Side-chain changes in a minibinder against a YbjN domain-containing protein

The binder covered a surface of the YbjN domain-containing protein from Oscillatoriales where a partly hydrophobic helix lies beside loops rich in polar and acidic residues. All structures and binding effects described here were computed, not measured.

Target sequence: MNYENKKDSDAFKILKQFLYEEGWEPEIIEDKKACRLNCNLENISVVLYTRILSDLDQFIVYVTSSISVPKEQLNIAAEYLHRVNYGLRVASFEMNYEDGEVRCKGCIDFEGDVLSKIYIRNIIYLVLKTADYYFPGLAIVLQELKTIDEVIAELQA

Starting binder, 93 residues: RSHMRFPARALAKALGIDEGDEIDDEMAEKIEQARERNEDMMEKLQEEYDEVAEDDDLDDEEKEKKLRVLRRQMQFHQVMYDGLTEILEAHDQ

Co-folded model of the target and the binder:
């Protein structure tokens, strides 16, 4: 299978171009081929982190919020996220048990092809929408204002 | 009235609280109790922070890693406390 090394280096240029065309001013992290920026969504403010893994031909999107799960609540958060993940197809939630950080992730393996702006747009907005929809419910559960069952039932209605 | 910001707006929306509506006593008490839990957690985390900062048995890298996590956790609870306060104040009329 022939790879064009040129397309891997071009993927980061395409990513940067897309973000600027959206009117965003990302922080560029050149040595990691990553871009970071703050986004104010409909329901939540998040940090969008995007990265090209050139040696693997992968594009990764991470969306995080200010949520930091207390260690006493890691298991309840894990249940909420696990139940949410069962209904997701492209995006998924992950939690770091060491510090309680939760992130919504999407990834594209573009090996053997060119990473198009359409695919970049589709996955970034899908991950952002998914985070915006489910992160507020996590906060409600962590604040003990509703049970997981109540929140999940409302999200599925 | 004033526009609530994140996290207050997101929390209120998830609780089914319309902007400008009065909240019933049961909901107000739940929000107040949640605010108190965040305050208690910030105090507990501050004590743990001080203990880690004074622990001479931790090397510098390990100490800073632990302190960074504790600061982030205290910040989360402060953000929640402020958002819950904003909900109570916006509906105190």
């Amino acid at each position: 299978m022939n790879y064009e090394n040129k397309k891997d280096s071009d993927a980061f240029k395409i990513l940067k171009q897309f973000l600027y065309e959206e009117g965003w001013e990302p922080e560029i992290i050149e040595d990691k081929k990553a871009c970071r920026l703050n986004c104010n969504l409909e329901n939540i403010s998040v940090v969008l982190y995007t990265r090209i893994l050139s040696d693997l031909d992968q594009f990764i999107v991470y969306v995080t919020s200010s949520i930091s799960v207390p260690k006493e609540q890691l298991n309840i958060a894990a249940e909420y996220l696990h139940r949410v993940n069962y209904g997701l197809r492209v995006a998924s939630f992950e939690m770091n048990y060491e510090d309680g950080e939760v992130r919504c992730k999407g990834c594209i393996d573009f090996e053997g092809d060119v990473l198009s702006k359409i695919y970049i747009r589709n996955i970034i907005y899908l991950v952002l929408k998914t985070a915006d929809y489910y992160f507020p419910g996590l906060a409600i559960v962590l604040q003990e204002l509703k049970t997981i069952d109540e929140v999940i039932a409302e999200l599925q209605a | 009235r004033s526009h609530m910001r994140f996290p207050a707006r997101a929390l209120a929306k998830a609780l089914g609280i319309d902007e400008g509506d009065e909240i019933d006593d049961e909901m107000a008490e739940k929000i107040e109790q949640a605010r108190e839990r965040n305050e208690d957690m910030m105090e507990k985390l501050q004590e743990e922070y001080d203990e880690v900062a004074e622990d001479d048995d931790l090397d510098d890298e390990e100490k800073e890693k632990k302190l960074r996590v504790l600061r982030r956790q205290m910040q989360f609870h402060q953000v929640m406390y402020d958002g819950l306060t904003e909900i109570l104040e916006a509906h105190d009329q």

Each variant was made from, and compared with, the best design so far, termed the parent. Changed residues always belong to the binder, and their contact partners to the target.

(1) In F6R+R9E+N38D+M80A, F6 had rested on target I44, R9 had hydrogen-bonded to the E42 backbone, and N38 and M80 had contacted Q143. The variant was predicted to underperform the parent by a wide margin. The binder shifted, R6 and E9 found no stable partners, and A80 hardly reached Q143, although D38 kept its hydrogen bond. Lost hydrophobic packing probably contributed.

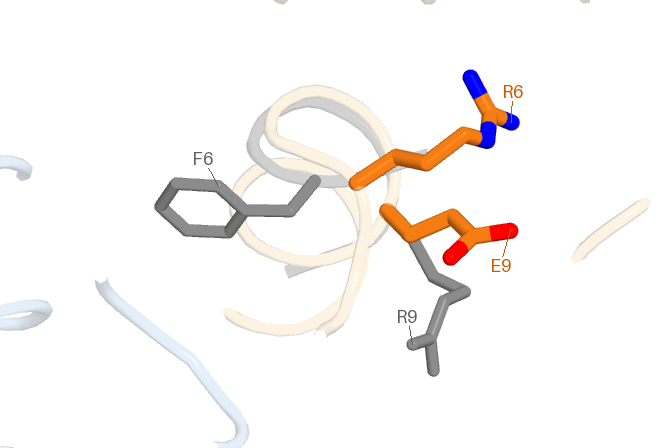
F6R and R9E, with the old binder overlaid on the new pose; old side chains are gray and new ones orange, and no target residue (blue in close-ups) is near enough to draw. Dashes in these pictures mark polar contacts in a single prediction; the text counts only contacts that most of the models share.

(2) F6L+L11W+L15Q+V69A replaced residues lying against target I44 (F6), I140 (L11 and L15), L145 (L15) and D99 (V69). Once these were introduced, the design became a weaker binder in the model. The pose moved: W11 reached I140 and L145, but L6 lost steady contact, Q15 left the hydrophobic residues for K146, and A69 only grazed D99. The bulkier tryptophan apparently could not offset those losses.

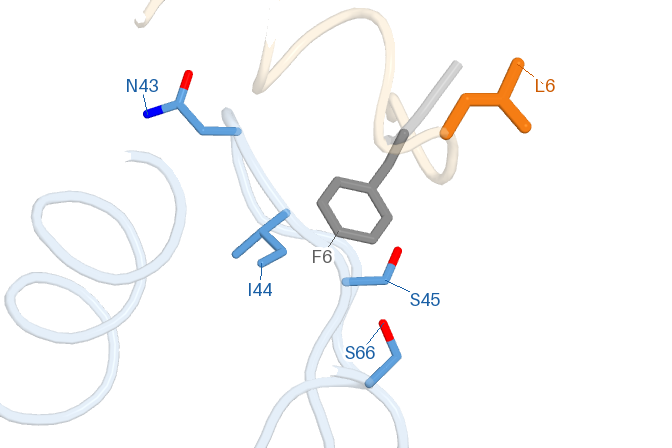
F6L beside target N43, I44, S45 and S66.

(3) Before F6A+K30L+N38H+L84I, F6 contacted target I44, N38 hydrogen-bonded to Q143, and K30 and L84 skimmed L145. This form was predicted to grip the target far less tightly. L30 settled on L145 and H38 retained the Q143 bond, but A6 made only glancing contacts. All three variants that removed F6 had declined, suggesting a role for its ring, though none isolated it.

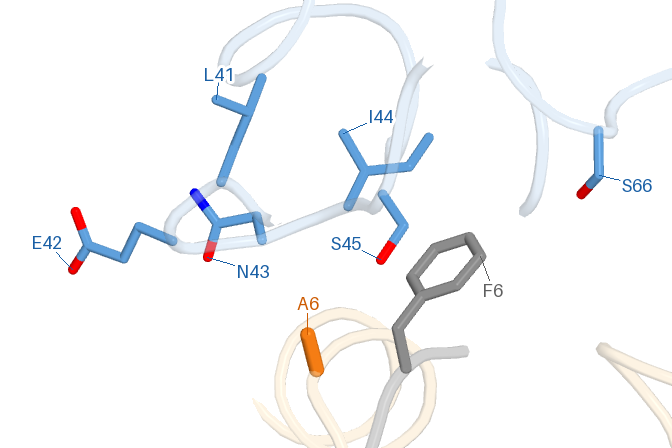
F6A with target L41 to S45 and S66.

(4) The changes K30E+R37F+F76I+H77R removed R37's salt bridge to target E144 and bond to the Q143 backbone, F76's packing on I67, S68 and L142, and marginal contacts from K30 and H77. The predicted outcome was a steep decline. The model could not place the binder reliably, so no new contacts could be read. Losing polar and aromatic anchors together may have been responsible.

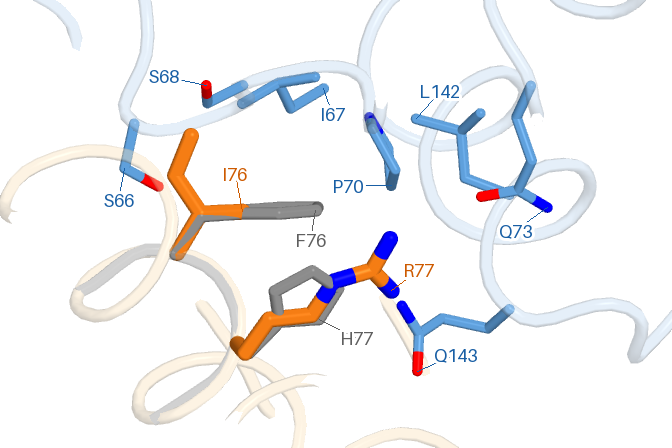
F76I and H77R, overlaid on the earlier pose, near target S66, I67, S68, P70, L142 and Q143.

(5) A14V enlarged a first-helix residue that touched target I140 and hydrogen-bonded to K146 through its backbone. According to the model, it likely enhanced binding. Valine kept both contacts and added P136, G137 and V151, while binder M4 gained contacts with V46, V47 and S66. The two extra methyl groups probably filled spare room on a nonpolar patch. This variant became the parent.

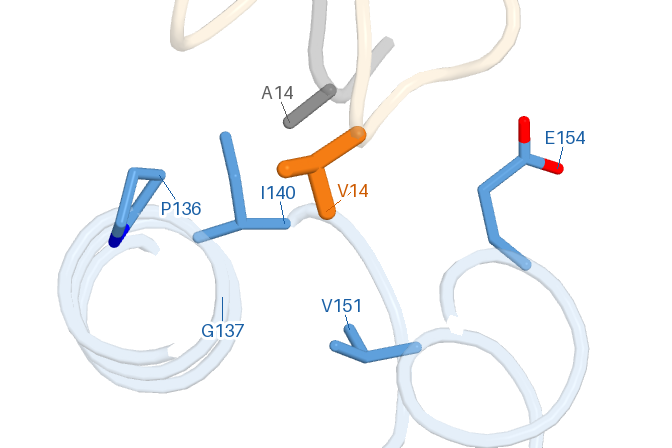
A14V among target P136, G137, I140, V151 and E154.

(6) A10G removed a methyl group that lay against target N43. The variant's predicted binding paralleled the parent's. Glycine only brushed N43 and P136, while binder P7 and R9 picked up contacts with N43 and E42. The methyl seemed to contribute little, and the parent was retained.

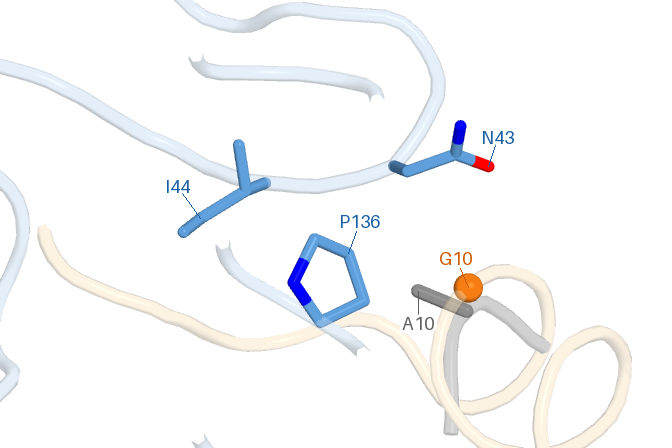
A10G near target N43, I44 and P136.

(7) R5Y altered a residue in the N-terminal loop whose backbone hydrogen-bonded to that of target S45. With it, the binder was predicted to be neither tighter nor weaker. Tyrosine preserved the bond, which needs no particular side chain, and added packing on S45 without evident benefit. The change was not adopted.

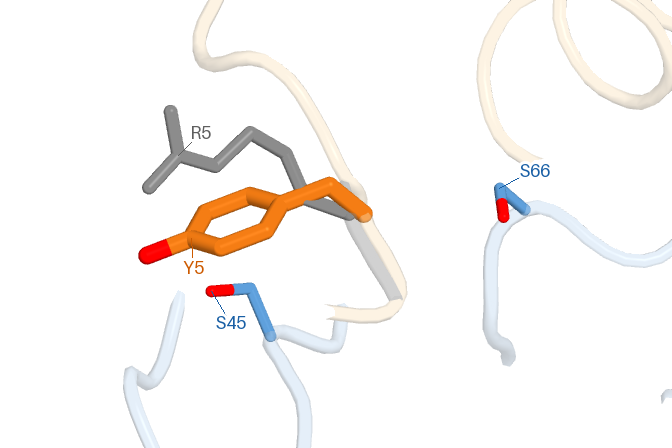
R5Y beside target S45 and S66.

(8) R5Y+P7A+V69I+F76Y involved R5 at target S45, P7 on I44, V69 on D99, and F76 on S66, I67, S68 and L142. This form gripped the target more tightly in the model and became the parent. Y5 now lay across N40, I44 and S45 and bonded to the L41 backbone, A7 formed a backbone hydrogen bond with N43, and I69 stayed on D99. Y76 traded L142 for P70 and hydrogen-bonded to Q143. Replacing proline frees a backbone NH, and tyrosine adds a hydroxyl, so either could have helped. No single change could be credited, although R5Y alone had been insufficient.

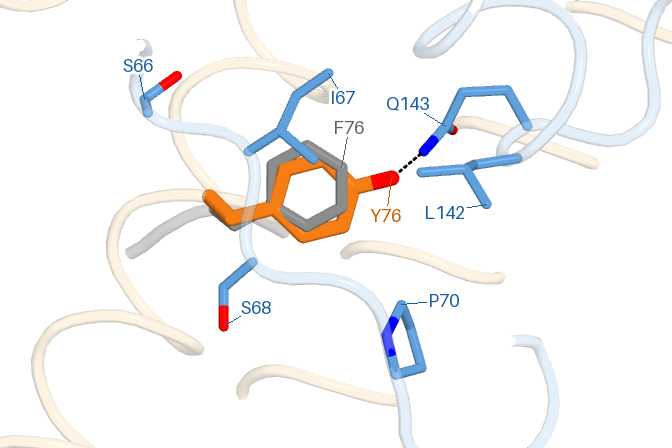
F76Y with target S66, I67, S68, P70, L142 and Q143.

(9) The next change was A7R, where alanine touched target N43 and shared a backbone bond with it. The predicted outcome was essentially no change. Arginine kept those contacts and bonded to the L41 and E42 backbones, but binder Y5 lost its own bond to L41. The exchange may have cancelled out, and A7 stayed.

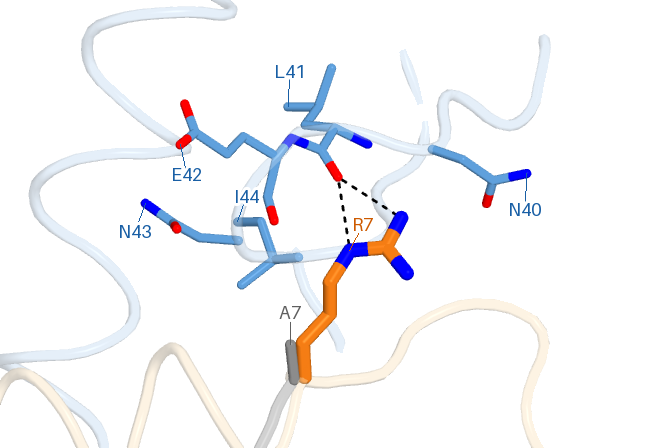
A7R alongside target N40 to I44.

(10) A10H put a ring where alanine sat against target N43 and P136. The model indicated that it likely diminished binding. Histidine touched the same pair, but binder V14 lost P136 and G137, and I31 lost L145. The larger side chain probably propped the first helix away from the target.

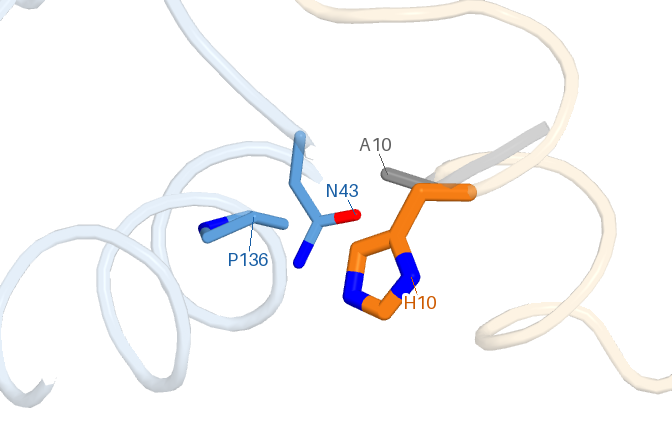
A10H with target N43 and P136.

(11) Y5G removed the ring covering target N40, I44 and S45, at a position also hydrogen-bonded to L41 and S45. The variant underperformed the parent in the prediction. Glycine held no lasting contact, even through its backbone, and neighbouring binder M4 came away from S45, V46 and S65. Since arginine had earlier sustained the backbone pairing, glycine's flexibility may have mattered along with the missing ring.

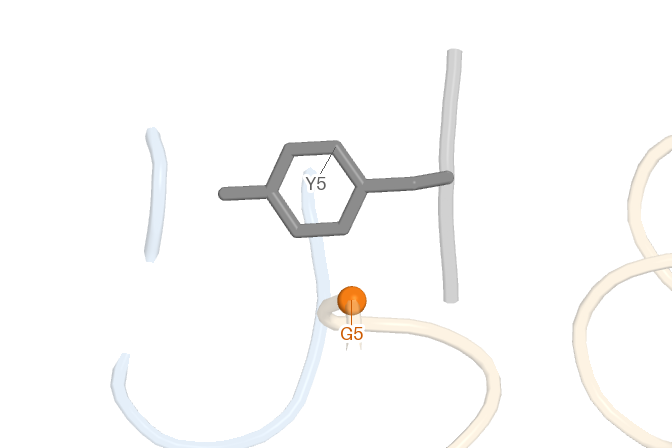
Y5G, with the old binder overlaid on the new pose and no target residue close enough to draw.

(12) A10L placed a branched hydrophobic side chain at the alanine facing target N43 and P136. Once it was introduced, the design became a much weaker binder in the model. Leucine additionally reached I44, yet binder M4 lost S45, V46 and S65. As with histidine, added bulk appeared to dislodge other parts of the interface.

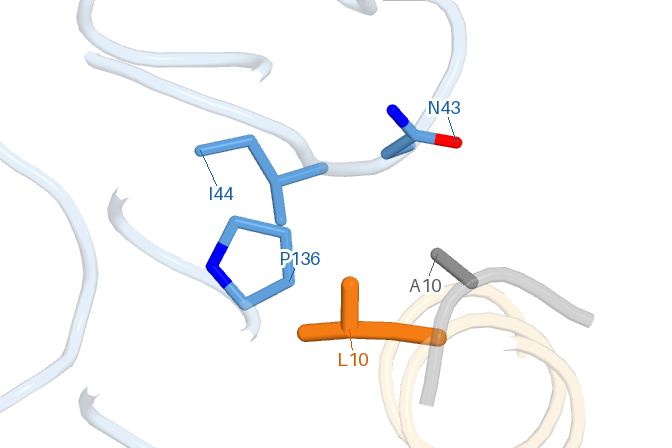
A10L near target N43, I44 and P136.

(13) In R1Q+A10T+L11F+R37E, R1 had lacked a regular partner, A10 had touched target N43 and P136, L11 had touched P136 and I140, and R37 had bonded to the Q143 backbone. This form was predicted to grip less tightly. T10 gained a hydrogen bond to N43 and F11 exchanged P136 for A139, while Q1 and E37 made no stable contact. Binder V14 lost P136 and G137, as with A10H. Crowding, or an acid placed near target E144, could explain the decline.

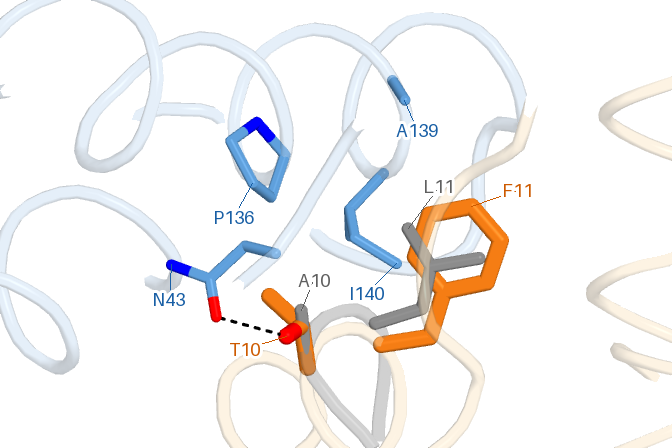
L11F and A10T with target N43, P136, A139 and I140.

(14) M4Y replaced a methionine spread over target S45, V46, S65 and S66. The computed outcome was little or no change. Tyrosine only skimmed the target's N38, S45 and S66, a loss of contact that did not explain the result, unless M4's packing was worth little. Methionine was kept.

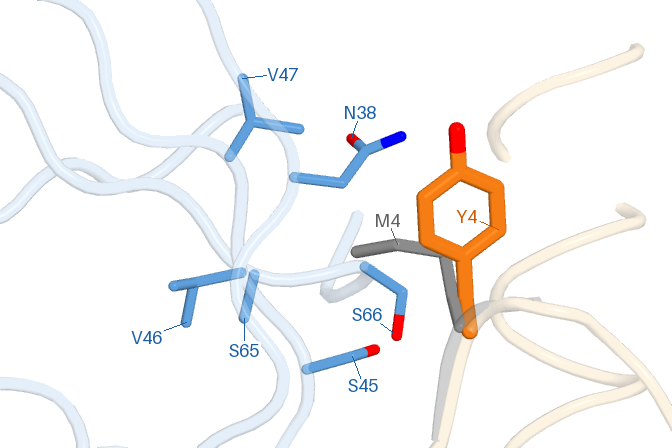
M4Y near target N38, S45, V46, V47, S65 and S66.

(15) A10Q+M27R+I31F+N38V altered A10 at target N43 and P136, M27 near L145, I31 resting on L145, and N38 bonded to Q143. The model suggested that this likely diminished binding severely. The binder shifted, with Q10 bonding to the N43 backbone but leaving P136. F31 remained on L145, R27 found no partner, and V38 could not keep the Q143 bond. Bulk at position 10 was again a plausible, though unisolated, cause.

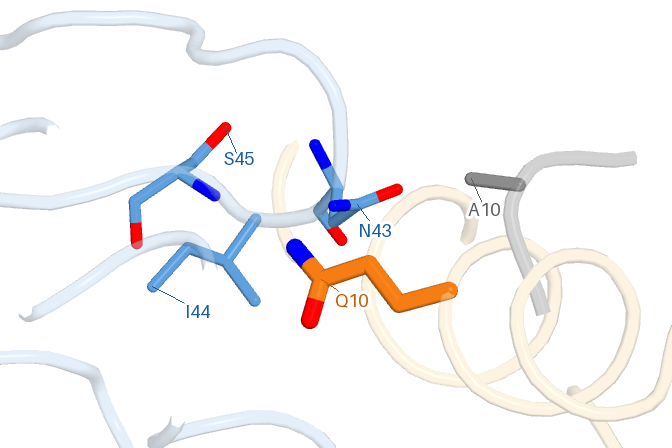
A10Q, with the old binder overlaid on the new pose, beside target N43, I44 and S45.

(16) A10G was applied to the current parent, in which alanine touched both target N43 and P136. Its predicted binding paralleled the parent's. Glycine made only faint contact with either, and nothing else moved appreciably. The site seemed to require smallness more than packing, and alanine remained.

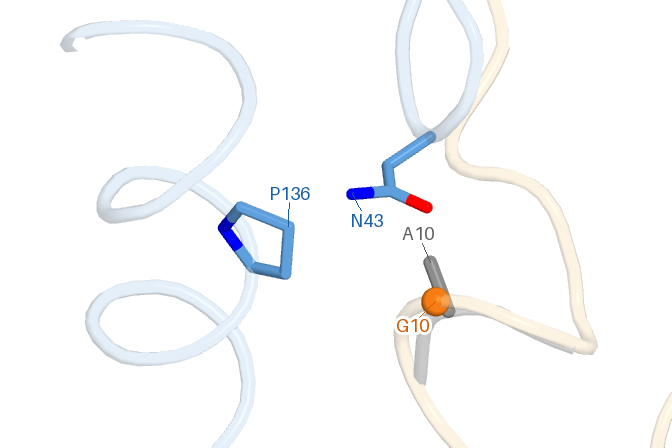
A10G with target N43 and P136.

The best design overall was variant 8, carrying R5Y+P7A+A14V+V69I+F76Y. It was predicted to bind better than the starting design, with a confidently modelled interface.

Final binder: RSHMYFAARALAKVLGIDEGDEIDDEMAEKIEQARERNEDMMEKLQEEYDEVAEDDDLDDEEKEKKLRILRRQMQYHQVMYDGLTEILEAHDQ

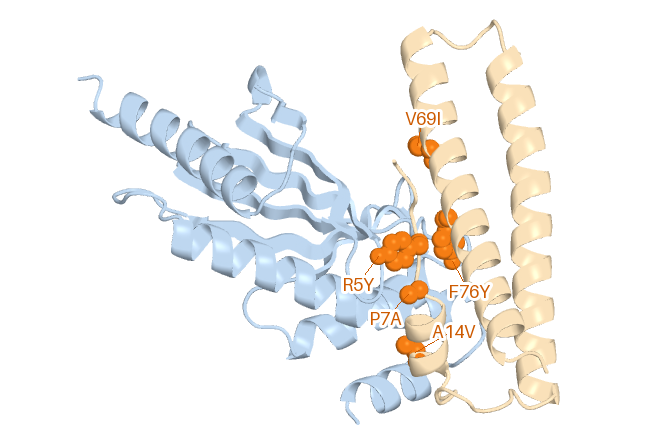
The final complex, with the target pale blue, the binder pale orange and side chains differing from the start as orange spheres.

The predictions favored a binder that covers the target's helix with well-fitted nonpolar side chains. Valine at binder position 14, against target P136, G137, I140 and V151, was the only change to give a predicted gain alone. Beside it, L11 and L15 covered I140, and L15, I31 and A34 covered L145. Position 10 needed to stay as small as alanine or glycine, since every variant with a larger residue there declined.

Along target N40 to S45, the predictions favored backbone pairing from binder positions 5 and 7, with tyrosine at 5 and alanine or arginine at 7. F6 sat among target I44, I67, F135, P136 and A139. Target Q143 was held by hydrogen bonds from binder R37, N38 and Y76, whose ring also covered S66 to S68 and P70. The model argued against bulk at position 10 and glycine at 5 and, less certainly because these changes came only in combinations, against removing the rings at 6 and 76 or replacing R37 and N38.